The target was the TUDOR domain-containing hypervirulence associated protein of the Alternaria alternata complex, or possibly one domain of it. Its site spanned several strands, the neighbouring loops and a short helical stretch, mixing charged side chains with hydrophobic ones. The starting design was a three-helix minibinder of 83 residues. All structures and binding effects described here came from computation rather than measurement.

Target sequence: MSSQATIPEGERKKANVARDANAAERVAGFKVGDKVKMKVIESLEDGSTRTSFRTFTISTAHDNGLRWVYQLSNSEGSLHEDGARFPETELKAA

Starting binder: DRLRRLRRVARRFRRNQGSFLDDRYYWQLRIIFALIEGGSGRRSIRRLRRIIDEAMRDASRDNTAEAREFLEFLKRLKEILDQ

Here is the predicted structure of the unmutated complex.
């Protein structure tokens, strides 16, 4: 119950007014150890792609100056996509 | 082999620069990455070429620094594919 979502300002990001106007609003929605779900894109044998949700654990959290980004570990403890950083908007609480 | 080199280049870019990309380029990167990581056949390679060429045309019309970095990444992938 302790983790609250930040105040959503999702009405419009298309204006792209993020010239640090939202700097005070950038609060991490997740912390190290949290379980999250994320959409993953899988390549199929016929060359098409498919999406599914998978569960990961937050390994790191970092504010890169534009958004909070996270590295994710799988159930084996390895970093998903070799340590790629995923924006918070891709993640949901598991 | 060629796929291993593609993966190395793509993973480095994804890790270092991918989270700065605008939404359109970010999604193109996600699809490209999935095709490279899947690496299952000739149809995947053909689709990868098509998506890279499309993304290169889009990025070349954009003068932002992120588009230029993405374009350089796409050129490196295309060079590997053409070898």
């Amino acid at each position: 119950m302790s983790s609250q979502a930040t105040i959503p300002e999702g009405e419009r990001k298309k204006a792209n007014v993020a010239r640090d106007a939202n700097a005070a609003e950038r609060v991490a929605g997740f912390k190290v150890g949290d379980k999250v779900k994320m959409k993953v894109i899988e390549s199929l044998e016929d060359g098409s792609t498919r999406t599914s949700f998978r569960t990961f654990t937050i390994s790191t959290a970092h504010d890169n100056g534009l958004r909070w980004v996270y590295q994710l570990s799988n159930s084996e403890g390895s970093l998903h996509e070799d340590g790629a950083r995923f924006p918070e908007t891709e993640l949901k609480a598991a | 082999d060629r796929l291993r080199r593609l993966r190395r280049v793509a993973r480095r870019f994804r890790r270092n620069q991918g989270s700065f990309l605008d939404d359109r380029y970010y999604w193109q990167l996600r699809i490209i990455f999935a095709l490279i990581e899947g690496g299952s056949g000739r149809r995947s390679i053909r689709r990868l070429r098509r998506i890279i060429d499309e993304a290169m045309r889009d990025a070349s019309r954009d003068n932002t620094a992120e588009a230029r970095e993405f374009l350089e990444f796409l050129k490196r992938l295309k060079e590997i594919l053409d070898q």

Each step edited the binder and was compared with the reference, the best design up to that point.

The first step was Y26F, in helix 2, where tyrosine lay against target Pro87 and Glu90. The edit was predicted to be tolerated, and the reference stayed. Phenylalanine kept those contacts and added target Phe86, suggesting that the ring mattered more than its hydroxyl.

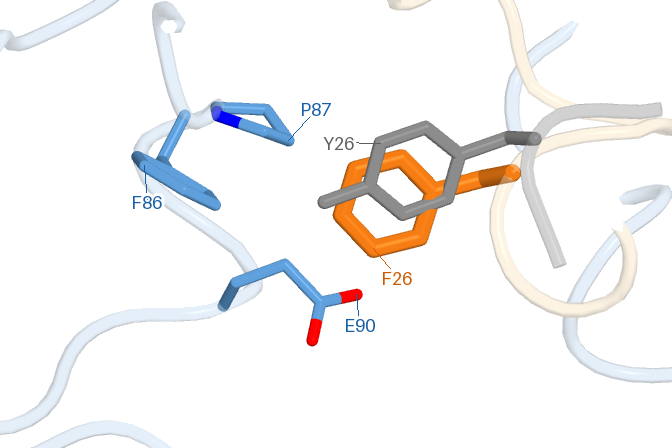
Y26F near target Phe86, Pro87 and Glu90, with the old side chain gray, the new one orange and target residues blue. These views use one predicted model apiece and draw its polar contacts as dashes; the text counts only contacts that most of the models share.

R15S+F20A changed helix 1. Arg15 had hydrogen-bonded to the backbone of target Asp82 and touched Gly83, while Phe20 rested on target Asn64 and Leu66. Predicted affinity fell, and the complex could not be modelled reliably. Both replacements were smaller, so either could have left its partners out of reach.

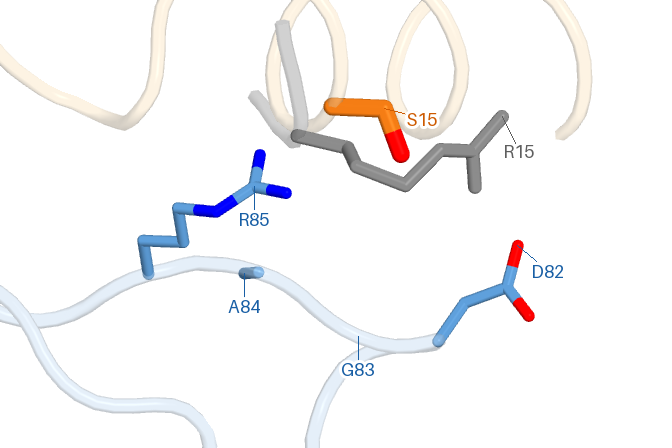
R15S overlaid on the reference pose, near target Asp82, Gly83, Ala84 and Arg85.

Next came R30K+S44D. Arg30, in helix 2, formed a salt bridge with target Glu90 and a hydrogen bond to the Lys39 backbone. Ser44, in helix 3, only grazed target Ser43, Leu44 and Gly47. The pair ranked worse and its placement was uncertain, leaving each edit's share unclear.

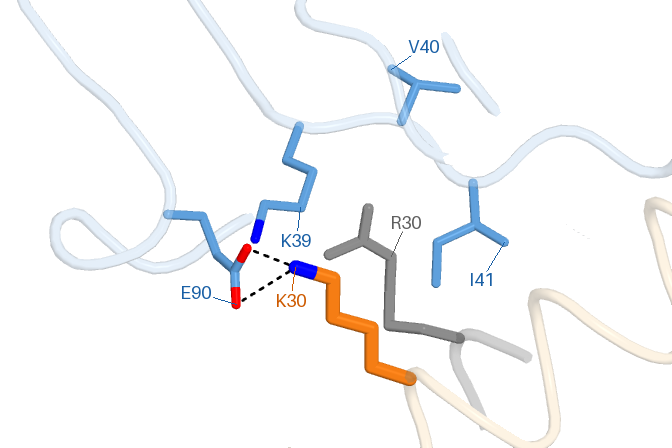
R30K near target Lys39, Val40, Ile41 and Glu90.

R30K was then tried alone, replacing the same link between target Lys39 and Glu90. It was predicted to be damaging, again without a dependable pose. Positive charge was apparently not enough: arginine's longer side chain and branched guanidinium group probably served both partners in a way that lysine could not.

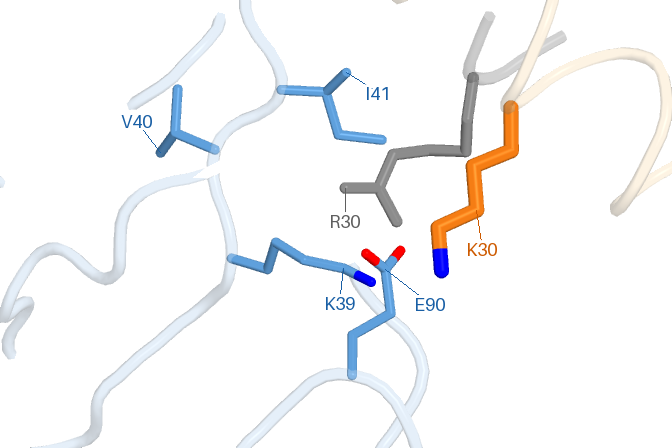
R30K beside target Lys39, Val40, Ile41 and Glu90.

S44L put a hydrophobic side chain where serine had skimmed target Ser43, Leu44 and Gly47. Predicted affinity hardly moved, and the edit was not kept. Leucine settled against Ser43 and Gly47, and binder Ala34 and Arg47 gained hydrogen bonds to target Ser43 and Thr49. Those gains may have been cancelled in helix 1, where Arg11 left target Asp82 and Ser19 lost its bond to Asn64.

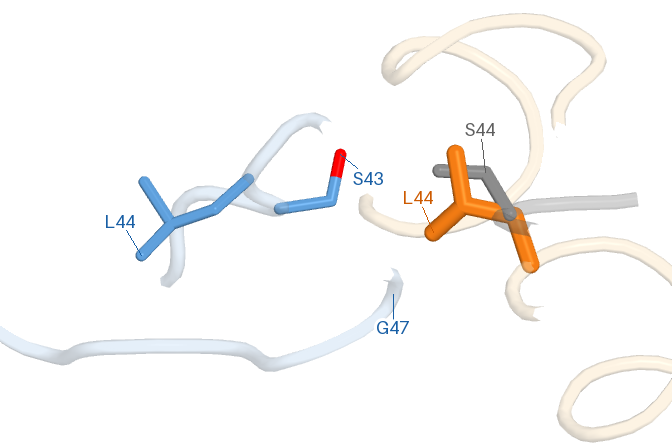
S44L near target Ser43, Leu44 and Gly47.

F20L+A34G altered the ring lying on target Asn64 and Leu66 and the helix 2 methyl group touching target Ile41. The variant ranked worse, with no trustworthy placement. Leucine lacks a flat aromatic face, and glycine both removes the methyl and tends to loosen helices, so either could have been responsible.

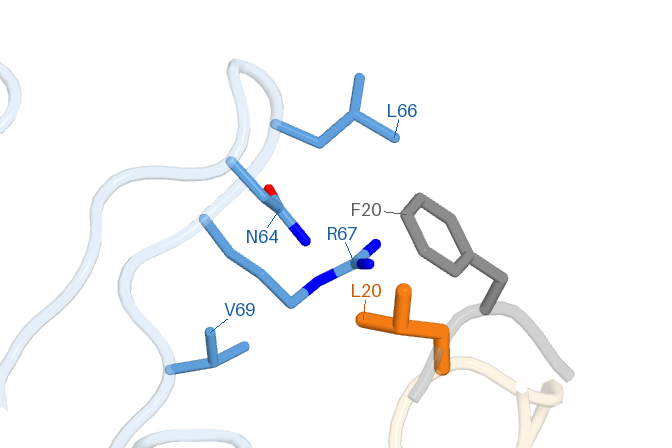
F20L near target Asn64, Leu66, Arg67 and Val69.

R30E reversed the charge of the residue bridging target Glu90 and the Lys39 backbone. Predicted affinity fell sharply, and the binding mode became uncertain. Glutamate would likely repel Glu90, and it could not donate a hydrogen bond to a backbone carbonyl.

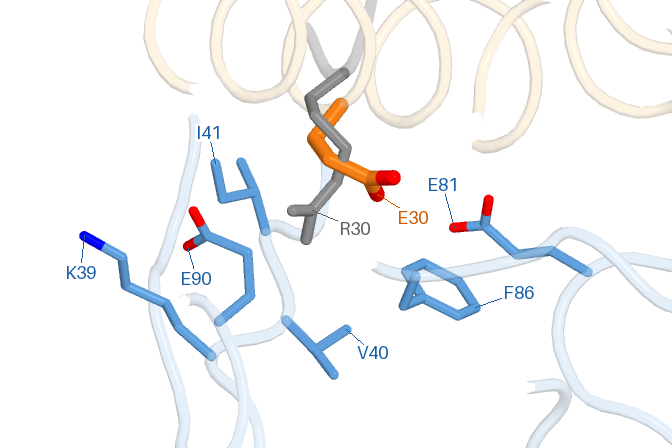
R30E near target Lys39, Val40, Ile41, Glu81, Phe86 and Glu90.

R14Y+S19Q returned to helix 1. Arg14 had paired with target Glu81 and lain on Ala84 and Phe86. Ser19 had hydrogen-bonded to target Asn64 and, through its backbone, to Arg67. The combination was predicted to be advantageous and became the reference.

Tyr14 lay against Glu81 and hydrogen-bonded to it. Gln19 kept serine's bonds, added a backbone bond to Asn64 and reached target Arg85. In helix 2, Asp23 gained a hydrogen bond to target Thr89, Trp27 met Thr51 and Arg30 met Met38, although Arg11 in helix 1 lost target Asp82. The binder seemed to sit more snugly overall, but neither edit could be credited separately.

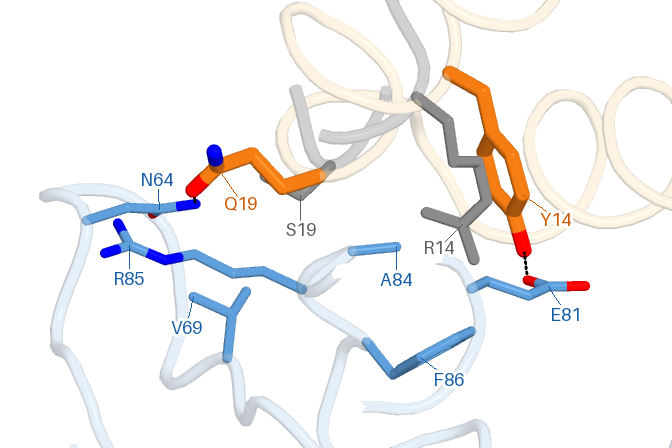
R14Y+S19Q near target Asn64, Val69, Glu81, Ala84, Arg85 and Phe86.

R30T+R43A replaced Arg30, which now engaged target Met38, Lys39 and Glu90, and Arg43 of helix 3, which leaned on target Asp46. This ranked far worse and gave no reliable complex. Threonine is short and uncharged, and the earlier single edits made the loss of Arg30 the likelier cause.

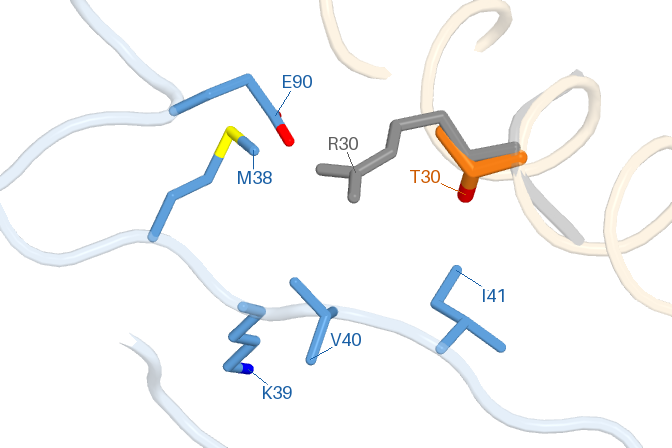
R30T overlaid on the reference pose, near target Met38, Lys39, Val40, Ile41 and Glu90.

F20W+Y26W enlarged the rings at Phe20, on target Asn64 and Leu66, and Tyr26, on target Pro87 and Glu90. The pair was predicted to be severely damaging, and its pose was unresolved. One or both indoles may have been too bulky for the available space.

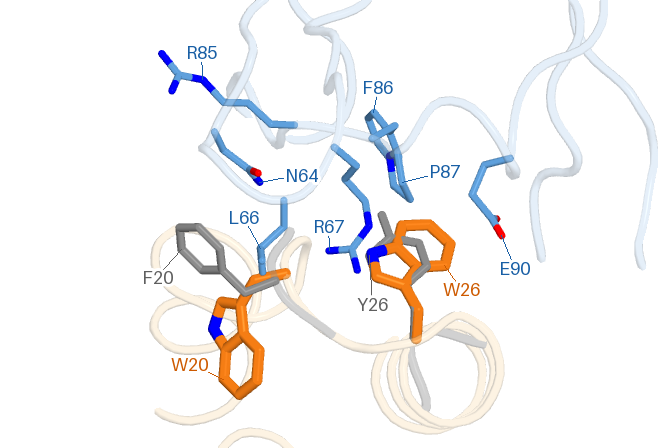
F20W+Y26W overlaid on the reference pose, near target Asn64, Leu66, Arg67, Arg85, Phe86, Pro87 and Glu90.

In L21F+F33V, the loop residue Leu21 had only brushed target Arg67, while Phe33 in helix 2 had rested on target Glu81. Predicted affinity fell steeply, with no dependable placement. Valine has less reach and suits helices poorly, but the new loop ring could also have disturbed the binder's fold.

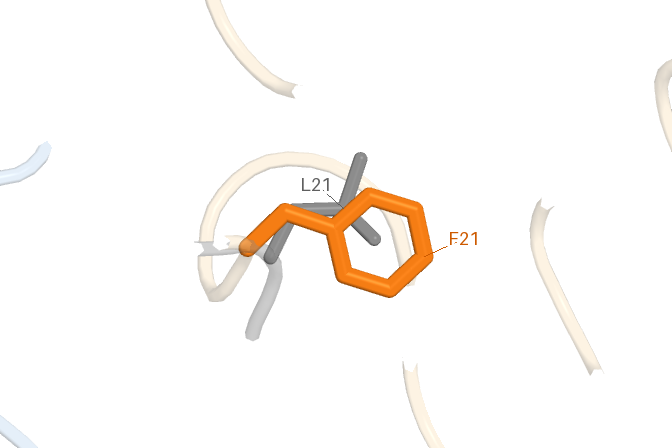
L21F overlaid on the reference pose, with no target residue close enough to be drawn.

R43I+R47E removed positive charges from helix 3, where Arg43 touched target Asp46 and Arg47 lay loosely near target Gly47, Ser48 and Thr49. The variant ranked about level with the reference and was not kept. Neither new residue held a steady target contact, which implied that these arginines contributed little.

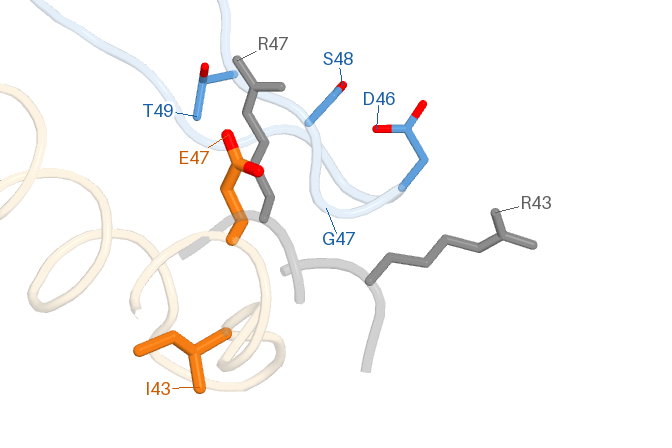
R43I+R47E near target Asp46, Gly47, Ser48 and Thr49.

S44Q lengthened the serine that sat at the fringe of target Ser43, Leu44 and Gly47. Predicted affinity rose, and this became the reference. Glutamine hydrogen-bonded to Ser43 and the Leu44 backbone and lay against Leu44 and Glu45, while binder Arg11 formed a salt bridge with target Asp82. This exposed edge seemed to reward reach combined with hydrogen bonding, since serine was short and leucine's side chain nonpolar.

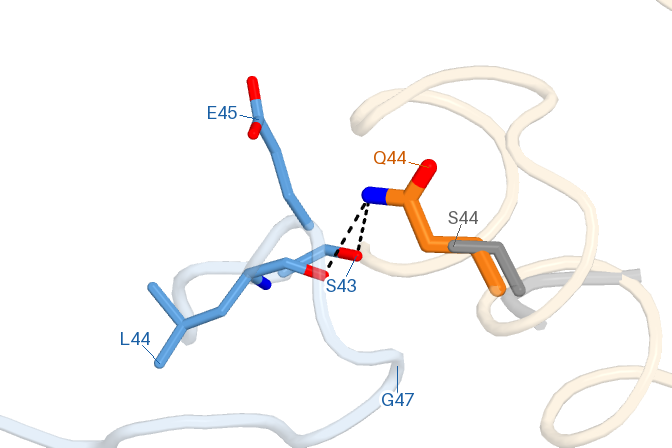
S44Q near target Ser43, Leu44, Glu45 and Gly47.

Q19Y+R43K changed Gln19, which bonded to target Asn64 and Arg67 and touched Arg85, along with Arg43 on target Asp46. The result ranked far worse. Lys43 still touched Asp46, but Tyr19 kept only Arg85, and binder Arg11 lost its salt bridge. The bulky ring was the likelier cause, as it may have pushed the binder's backbone away from its hydrogen-bond partners.

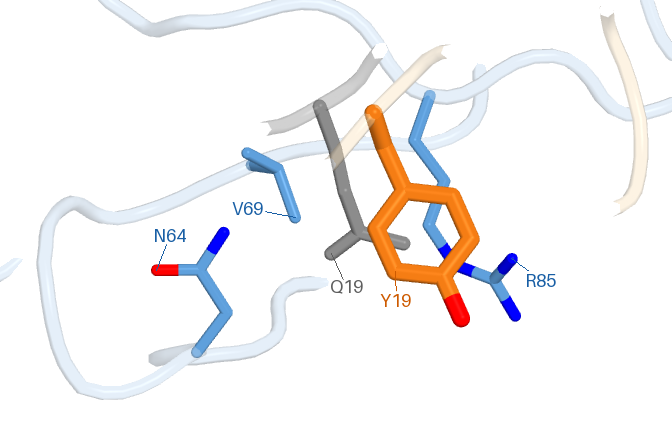
Q19Y near target Asn64, Val69 and Arg85.

Y26F was tried again on the current reference, where tyrosine lay on target Phe86, Pro87 and Glu90. This time it was predicted to be strongly advantageous, and it was carried forward. Phenylalanine kept the same partners, and binder Tyr14 gained contact with Phe86. The intervening edits may have made the hydroxyl costlier to bury, but the contacts did not explain so large a difference from the first step.

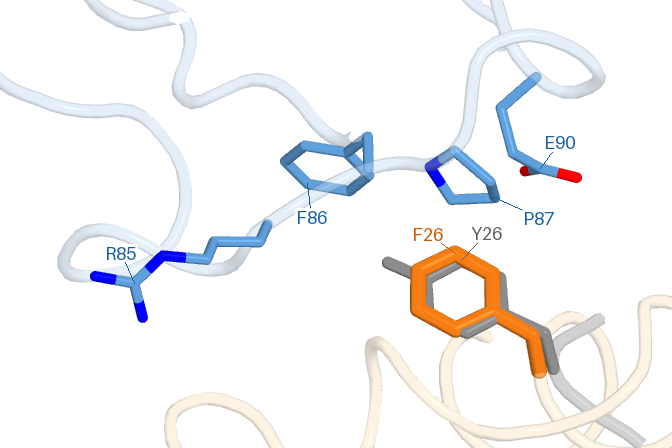
Y26F near target Arg85, Phe86, Pro87 and Glu90.

F20N+Q44Y replaced the ring on target Asn64 and Leu66 and the amide bonded to target Ser43 and Leu44. Predicted affinity fell. Asn20 kept Leu66 and made a backbone bond to target Arg67 but left Asn64, to which binder Gln19 also lost its backbone bond. Tyr44 merely grazed target Gly47. Both regions lost contacts, so both edits may have contributed.

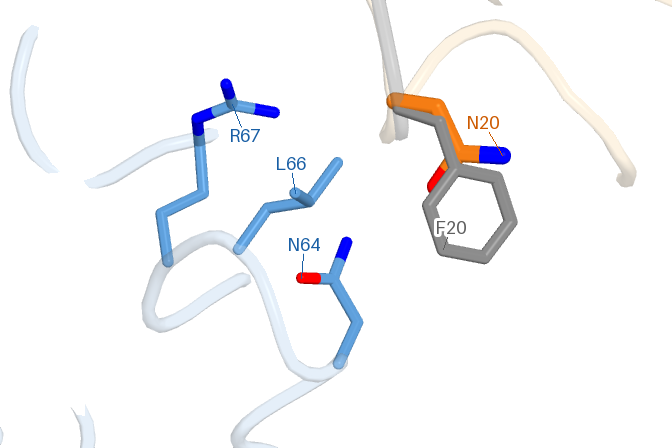
F20N near target Asn64, Leu66 and Arg67.

Q19E charged the residue that bonded to target Asn64 and Arg67 and touched Val69 and Arg85. It was predicted to be tolerated, leaving the reference unchanged. Glutamate preserved the hydrogen bonds, lay against Asn64 and added a salt bridge with Arg85, whose benefit may have been offset by the cost of partly burying a charge.

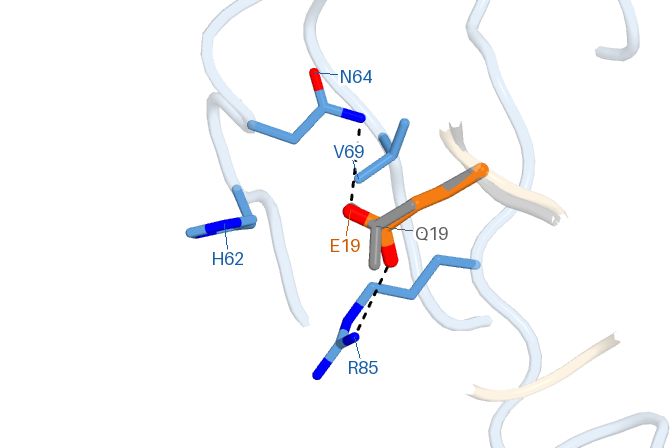
Q19E near target His62, Asn64, Val69 and Arg85.

The best design overall carried R14Y+S19Q+Y26F+S44Q. It ranked far better than the start, and its interface was predicted with confidence.

Final binder: DRLRRLRRVARRFYRNQGQFLDDRYFWQLRIIFALIEGGSGRRQIRRLRRIIDEAMRDASRDNTAEAREFLEFLKRLKEILDQ

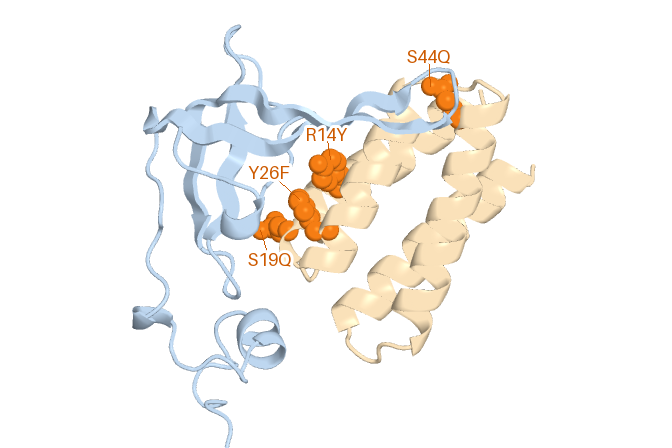
The final complex, with the target pale blue, the binder pale orange and side chains that differ from the start as orange spheres.

The predictions favored an interface centred on binder Arg30, linking target Glu90 to the Lys39 backbone, with Phe26 covering target Phe86, Pro87 and Glu90. In helix 1 they favored glutamine or glutamate at 19 for target Asn64, Arg67 and Arg85, alongside Tyr14 on Glu81, though tyrosine's own contribution was never isolated. In helix 3 they favored a long polar side chain, Gln44, for target Ser43 and Leu44, while binder positions 43 and 47 appeared free to vary.

Binder Phe20, Phe33 and Ala34 looked worth keeping, although they were only changed in pairs. Asp23 on target Thr89 and Trp27 on target Lys39, Ile41 and Thr51 completed the modelled interface but went untested. The predictions argued most clearly against replacing Arg30, even with lysine, and more tentatively against tyrosine at 19 or 44 and tryptophan at 20 or 26.